# Designing a minibinder for a Nitrospina transmembrane protein

The target is a transmembrane protein from the bacterium Nitrospina.

Target sequence: MLRHGLFKLFICSLLAVWPVFLHKTPNAYSEEAVPREYLLKTSIILKFFEFIQWPEEKMIHNSEPQFVLCVVGSNPFGSLFDLAQKEGVFRNKLIVKIFSSGSHLDSCHMVYIGKSEDNNLEEMLHRTKGMPILFIGDTPGFSRRGVGINFVILNNKIRFKINRSAVEDRNIKISSELLNLAILVDE

Starting minibinder, 90 residues: MVKELFREFLERNYSIFEHMFLFMINLKQFGIPFDPDDLKLLFMLQLYSRLRKFAKKHGLNEEEVRELYKLLDEMFDKEFEEFEEYEKNR

In silico complex, binder last:
């Protein structure tokens, strides 16, 4: 039988996005409503950092890990990543960079590729070939085109595909636990 | 056998399951729409994160780690099915 009195601890411990949702601030830069889908994707992406290993030369100079998340092109997340860090849901230091184009990505650990970059995808992947950058998207077909992790909607449920060779070719390791939850792309 | 370690993990983290199901119950009570299967994915990632830290702290080898994750998957799927059945019959 579940204890009713644990609700407060429950909020703090479960999801990166749910504290953001419950705290709704008037100056949260939400001139447009962020769909529930992207609240969930924000939480999932922040968890990916715990299951992925970058090369040591990509790591932070001080004793505390520092991760750089870059968003290129259309940004369906709005300020959700900044808000999640501000609320303390992501415990490592997270730097969020917003780019209109795919230049200057060498500092990024992860790059979310917006739908607007569909025509620029292959150039961006070629220009960054061999750099230890994990590319993430949610545009149909991106995983077969070399994006490491691509969200999909299957039967109205959020799932993600992993292109193992695309990730491993960039000297990034994905834990077996994350692979177990994914739809694996053979290509 | 890693079953004793899994029991210790559950005892140290049993509140996570309680928190997950209370959260889903409260969302339903307040009329907030959610798809339970989307939350299942987030809950599994959270549990995997905690089990990974537990395994590292205990210095477990790859085979022991794989068995712990298998036990976690089996138990969580069972608990989640029971929760969904409970919610259907409320």

The target site combines helices bearing nonpolar Leu40, Ile44, Phe51 and Leu181 and charged Arg36, Lys47, Glu50 and Glu177 with strand residues Lys157, Ile158 and Phe160, plus nearby loops.

All structures here are computer models, and all binding effects are predicted from them rather than measured. Each mutant is built from, and compared with, the best binder so far, called the parent.

## 1. His19Tyr/Tyr48Trp

In binder helix 1, His19 touches target Phe10 and Leu14 and hydrogen-bonds to Ser13. In helix 2, Tyr48 lies against target Phe51, Glu177 and Leu181 and hydrogen-bonds to Asn180. What do larger rings do?

Prediction: Binding is predicted to weaken, so the parent stays. The mutant cannot be placed reliably, but the rings may fit poorly or sacrifice hydrogen bonds.

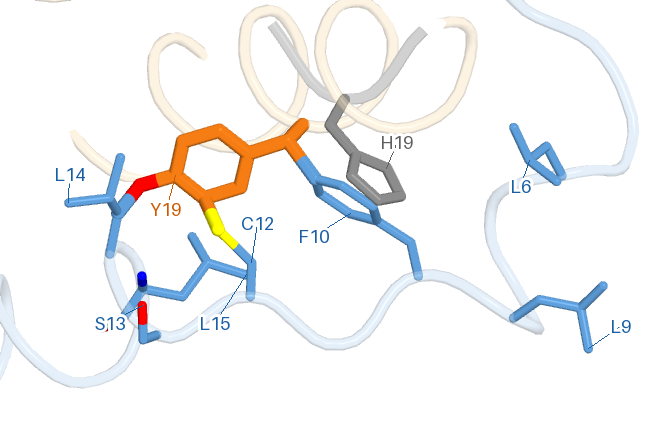
His19Tyr near target Phe10, Ser13 and Leu14, with the old side chain gray, the new one orange and target residues blue. Here and below, any dashes link polar atoms that lie close in one sampled model; the text counts only contacts that most of the models share.

## 2. Tyr48Ser

What if binder Tyr48 alone changes, keeping a hydroxyl but shedding the ring that meets target Phe51 and Leu181?

Prediction: Predicted affinity falls, and tyrosine stays. The new contacts are uncertain, though serine is probably too short to cover this nonpolar patch.

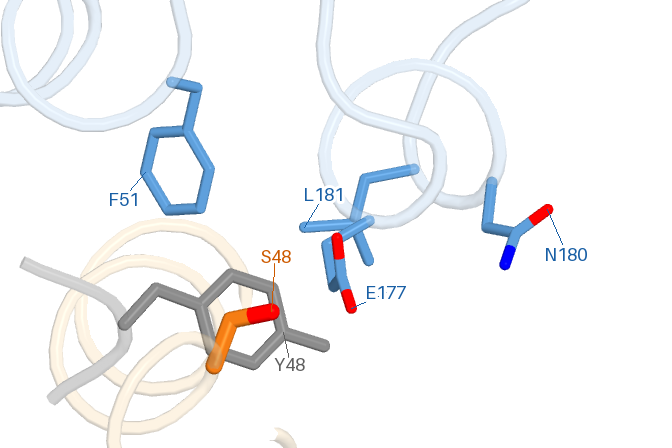
Tyr48Ser beside target Phe51, Glu177, Asn180 and Leu181.

## 3. Ile32Val/Phe43Glu

Binder loop residue Ile32 touches target Phe21, while Phe43 in binder helix 2 has no consistent partner. What follows from trimming one and charging the other?

Prediction: The pair is predicted to impair binding and is dropped. With no dependable model of the complex, contacts cannot explain why.

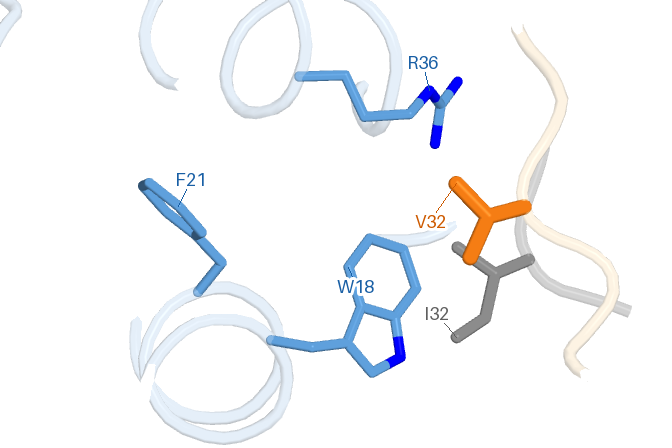
Ile32Val with target Trp18, Phe21 and Arg36.

## 4. Asp37Asn/Leu45Gln

On binder helix 2, Asp37 forms a salt bridge with target Lys157, and Leu45 nestles among target Ile44, Lys47, Phe51 and Leu181. How do neutral amides fare here?

Prediction: A predicted loss leaves the parent in place. The geometry is unclear; removing the charge pair or putting a polar group among nonpolar neighbors could each be responsible.

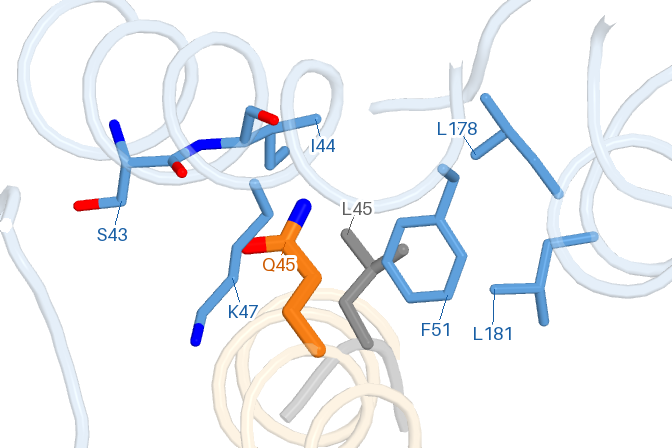
Leu45Gln, overlaid on the parent's pose, among target Ile44, Lys47, Phe51 and Leu181.

## 5. Leu27Met/Ser49Ala

Leu27 in binder helix 1 makes no lasting contact, and Ser49 in helix 2 hydrogen-bonds to target Glu50. What happens with a flexible methionine and one less hydroxyl?

Prediction: Predicted affinity is about unchanged, and the parent stays. The hydrogen bond may be dispensable, although the mutant's placement is uncertain.

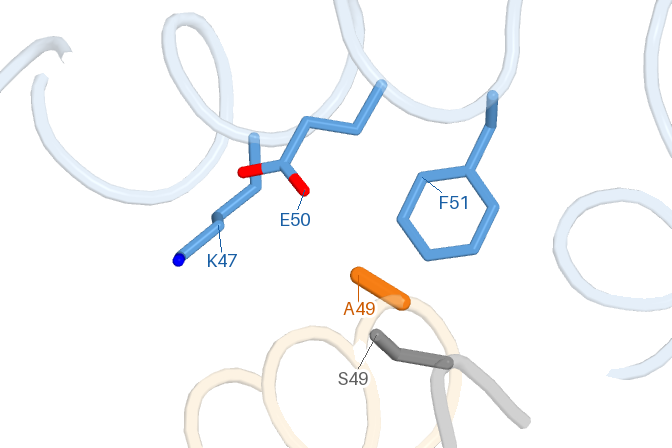
Ser49Ala near target Lys47, Glu50 and Phe51.

## 6. Phe23Thr/Leu45Tyr

Phe23 in binder helix 1 rests on target Leu15 and Trp18, while binder Leu45 faces the patch around target Ile44. What if the first loses a ring and the second acquires one?

Prediction: This is predicted to impair binding, so neither is kept. No trustworthy pose emerges, but tyrosine, like glutamine, may be too polar or poorly shaped for position 45.

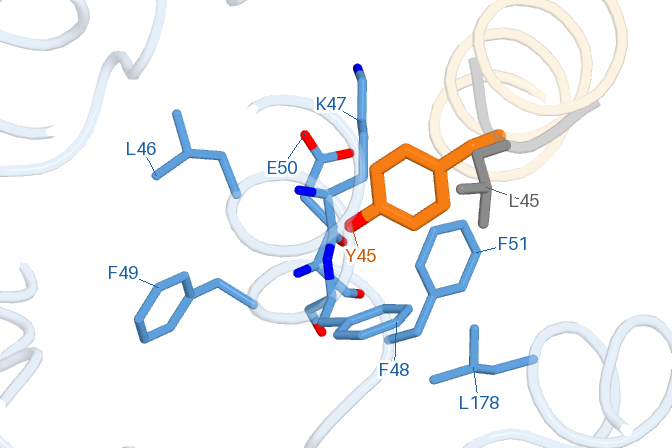
Leu45Tyr, overlaid on the parent's pose, near target Lys47, Phe48, Phe51 and Leu178.

## 7. His19Asn/Asn26Glu

Binder His19 meets target Phe10, Ser13 and Leu14, whereas Asn26, further along helix 1, has no regular partner. Do a smaller residue and an added charge matter?

Prediction: There is little predicted change, and the parent remains. The binder shifts, with Asn19 touching only target Phe10 and Glu26 reaching target Phe7, while Phe23 leaves target Trp18. These exchanges may cancel out.

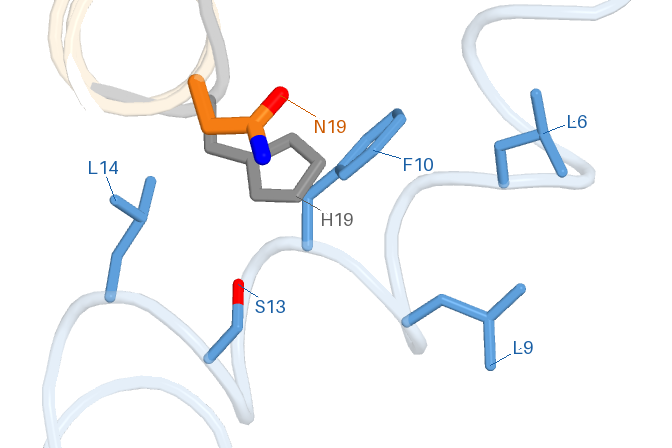
His19Asn beside target Phe10, Ser13 and Leu14.

## 8. Asp35Asn/Tyr69Phe

Binder loop residue Asp35 grazes target Arg36, Asn156 and Lys157. Tyr69, in binder helix 3, touches and hydrogen-bonds to target Glu177. What comes of removing a charge and a hydroxyl?

Prediction: The pair is predicted to improve binding and becomes the parent. Asn35 hydrogen-bonds to the backbone of target Asn156, and Phe69 still touches Glu177. In the shifted pose, binder Gln46 lies against target Lys47, while binder His19, Phe23 and Met44 lose target Leu14, Leu15 and Leu181, respectively. Asparagine can donate a hydrogen bond where aspartate cannot, which may help, though neither mutation is tested alone.

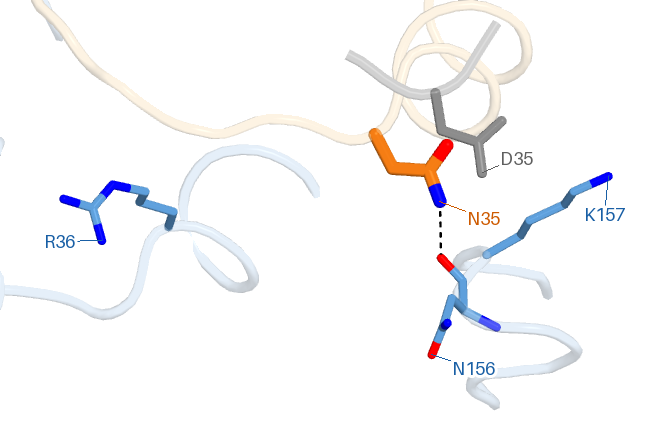
Asp35Asn with target Arg36, Asn156 and Lys157.

## 9. Ile32Gln/Leu41Phe

Binder Ile32 now only brushes target Leu22 and Arg36, and Leu41 in binder helix 2 sits against target Phe160. How do a polar loop residue and an aromatic ring suit these spots?

Prediction: Predicted affinity falls sharply, and both are discarded. The complex is not reliably modelled; phenylalanine may crowd the target strand, but glutamine could contribute too.

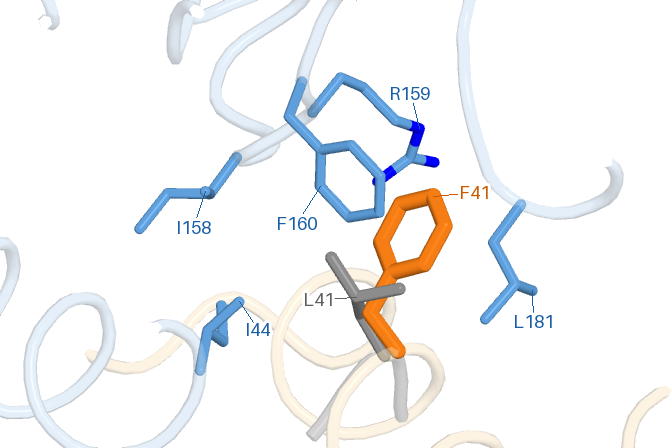
Leu41Phe among target Ile44, Ile158, Phe160 and Leu181.

## 10. Leu39Glu/Tyr86Lys

Leu39 in binder helix 2 skims target Leu40, and Tyr86 in helix 3 skims target Phe7. What if both become charged?

Prediction: A predicted gain makes this the parent. Glu39 forms a salt bridge with target Arg36, Lys86 has no stable contact, and binder Asn26 leaves target Trp18 as the pose moves. Trading a marginal contact for a charge pair is a plausible reason, though not an isolated one.

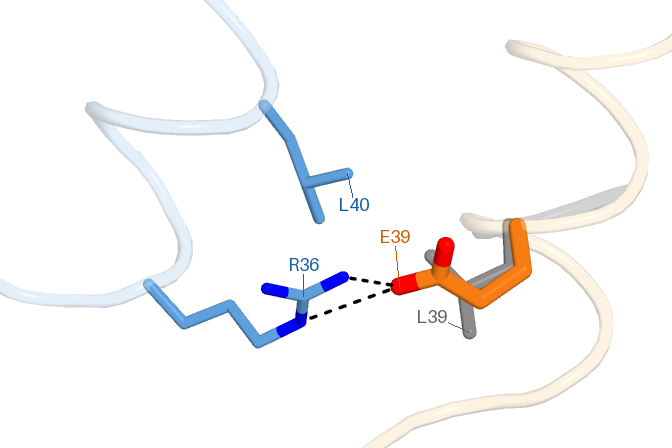
Leu39Glu beside target Arg36 and Leu40.

## 11. Arg52Lys/Lys53Pro

In binder helix 2, Arg52 leans on target Phe51 and forms a salt bridge with Glu177, while binder Lys53 lies near the similarly charged target Arg91. What do lysine and proline do here?

Prediction: They are predicted to impair binding and are dropped. The pose shifts, Lys52 scarcely reaches target Ser175 and Glu177, and Pro53 has no steady partner. The lost bridge and proline's tendency to break helices probably outweigh any relief from repulsion.

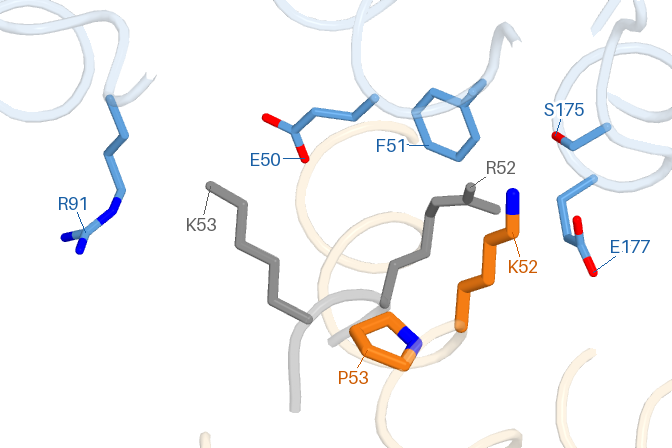
Arg52Lys/Lys53Pro near target Phe51, Arg91 and Glu177.

## 12. Phe23Gly

Binder Phe23 now makes only glancing contact with target Arg36. What happens when its side chain is removed?

Prediction: Predicted affinity rises, and Gly23 is carried forward. Glycine makes no consistent contact, so the contacts do not explain this result.

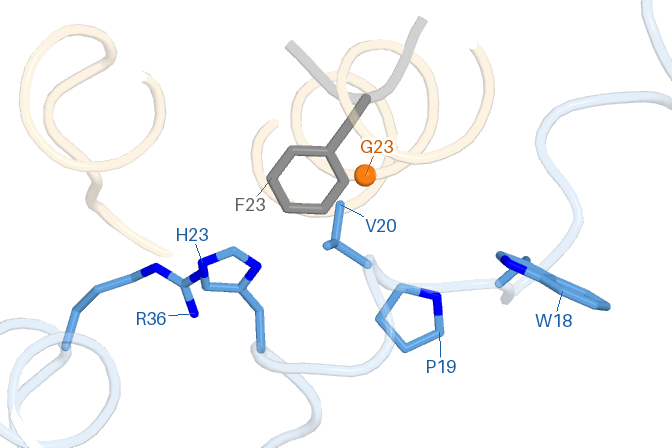
Phe23Gly near target Trp18, Pro19 and Arg36.

## 13. Met44Thr/Ser49Ala

On binder helix 2, Met44 now lacks a stable partner, and Ser49 hydrogen-bonds to target Glu50 and touches Phe51. How do two smaller residues compare?

Prediction: The pair is predicted to improve binding and joins the parent. Thr44 meets target Leu181, and Ala49 rests on target Glu50 and Phe51. The pose shifts, bringing binder Glu39 against target Leu40 and binder Leu41 against target Ile158. Smaller side chains may let the helix settle more snugly, but neither earns sole credit: Ser49Ala also appears in the neutral mutant 5.

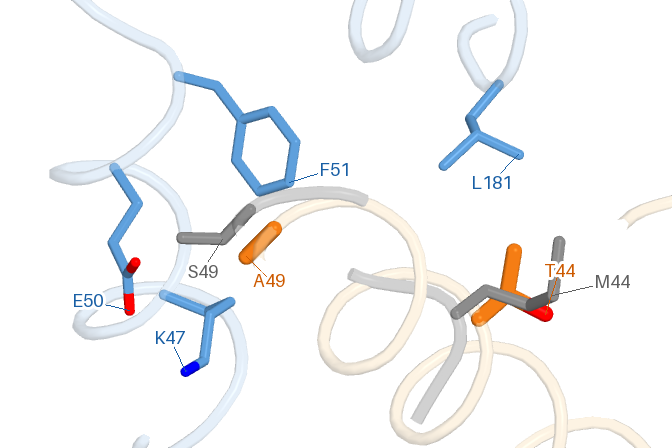
Met44Thr/Ser49Ala with target Glu50, Phe51 and Leu181.

## 14. Pro33Gln/Leu42Ile

Binder loop residue Pro33 brushes target Arg36, and Leu42 in helix 2 contacts target Leu40, Ser43 and Ile44. What follows from a freer loop and a differently branched side chain?

Prediction: This brings a predicted loss, so the parent stands. Gln33 still grazes Arg36, but Ile42 loses Ser43. The binder shifts, giving up the contacts just gained by Glu39 and Leu41. Its Asp38 and Leu45 meet target Leu40 and Lys47, respectively, and its Arg50 nears target Arg91. Poorer fit and charge repulsion may both contribute.

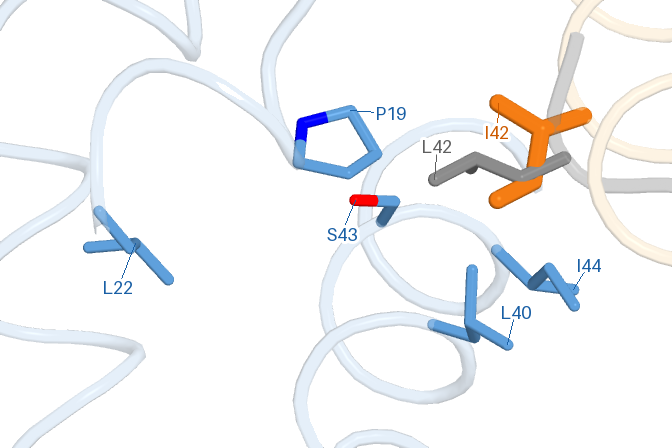
Leu42Ile against target Leu40, Ser43 and Ile44.

## 15. Gln46Glu/Val65Ala

Gln46 in binder helix 2 lies along target Lys47, and Val65 in helix 3 hardly reaches target Glu177. What do an acid and a shorter side chain bring?

Prediction: Predicted affinity holds about level, and the parent stays. Glu46 adds a salt bridge to Lys47, and Ala65 has no lasting contact. Binder Leu22 gains target Phe10, while binder Glu39 loses target Leu40. The bridge may only repay the cost of stripping water from its charges.

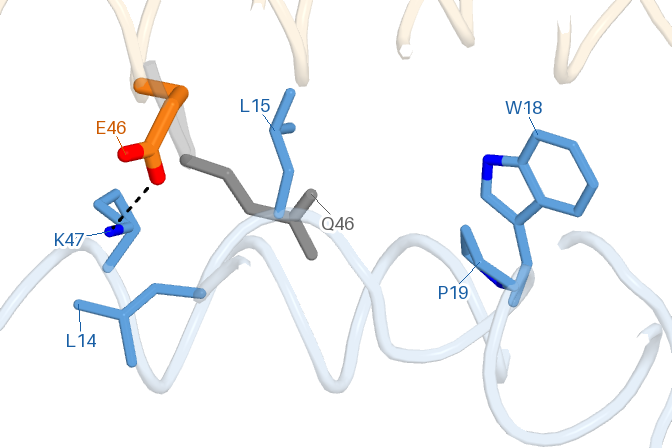
Gln46Glu near target Trp18 and Lys47.

## 16. Glu39Tyr/Leu42Ala

Binder Glu39 pairs with target Arg36 and touches Leu40, while binder Leu42 covers target Leu40, Ser43 and Ile44. What if the first grows and the second shrinks?

Prediction: The predicted loss is large, and neither is kept. Tyr39 touches both partners without a salt bridge, and Ala42 only skims Ser43 and Ile44. In the shifted pose, binder Pro33, Asp38 and Leu45 gain contacts while Leu27 and Leu41 lose some. Losing a charge pair and nonpolar packing together is the likely cause.

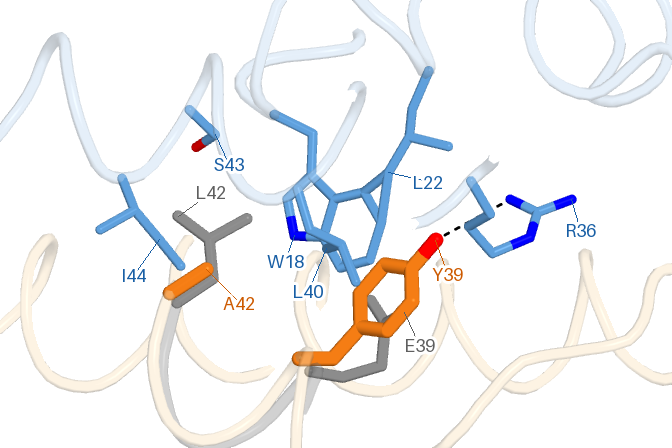
Glu39Tyr/Leu42Ala with target Arg36, Leu40, Ser43 and Ile44.

## What this target wants

The best design is mutant 13, predicted to bind far better than the start, with a confidently modelled interface. It carries Phe23Gly/Asp35Asn/Leu39Glu/Met44Thr/Ser49Ala/Tyr69Phe/Tyr86Lys.

Final sequence: MVKELFREFLERNYSIFEHMFLGMINLKQFGIPFNPDDEKLLFTLQLYARLRKFAKKHGLNEEEVRELFKLLDEMFDKEFEEFEEKEKNR

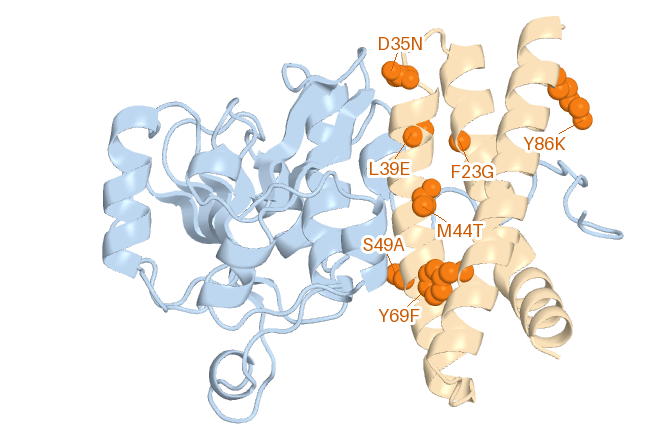
The final complex, with the target pale blue, the binder pale orange and side chains that differ from the start as orange spheres.

The predictions favor a nonpolar face on binder helix 2. Leucines at 41, 42 and 45 cover the surface around target Ile44, and binder Tyr48 spans target Phe51 and Leu181, with small residues alongside at binder positions 44 and 49.

Around that face, they favor complementary polar groups: binder Asp37, Glu39 and Arg52 pair with target Lys157, Arg36 and Glu177, respectively, while binder Asn35 and Asp38 hydrogen-bond to the target backbone. An extra salt bridge does not guarantee a predicted gain, and glycine is preferred to phenylalanine at binder position 23.

The predictions disfavor serine at binder position 48. With less certainty, because the mutations come in pairs, they also disfavor reshaping the three leucines or making Leu45 polar, removing the established salt bridges, and putting proline in helix 2.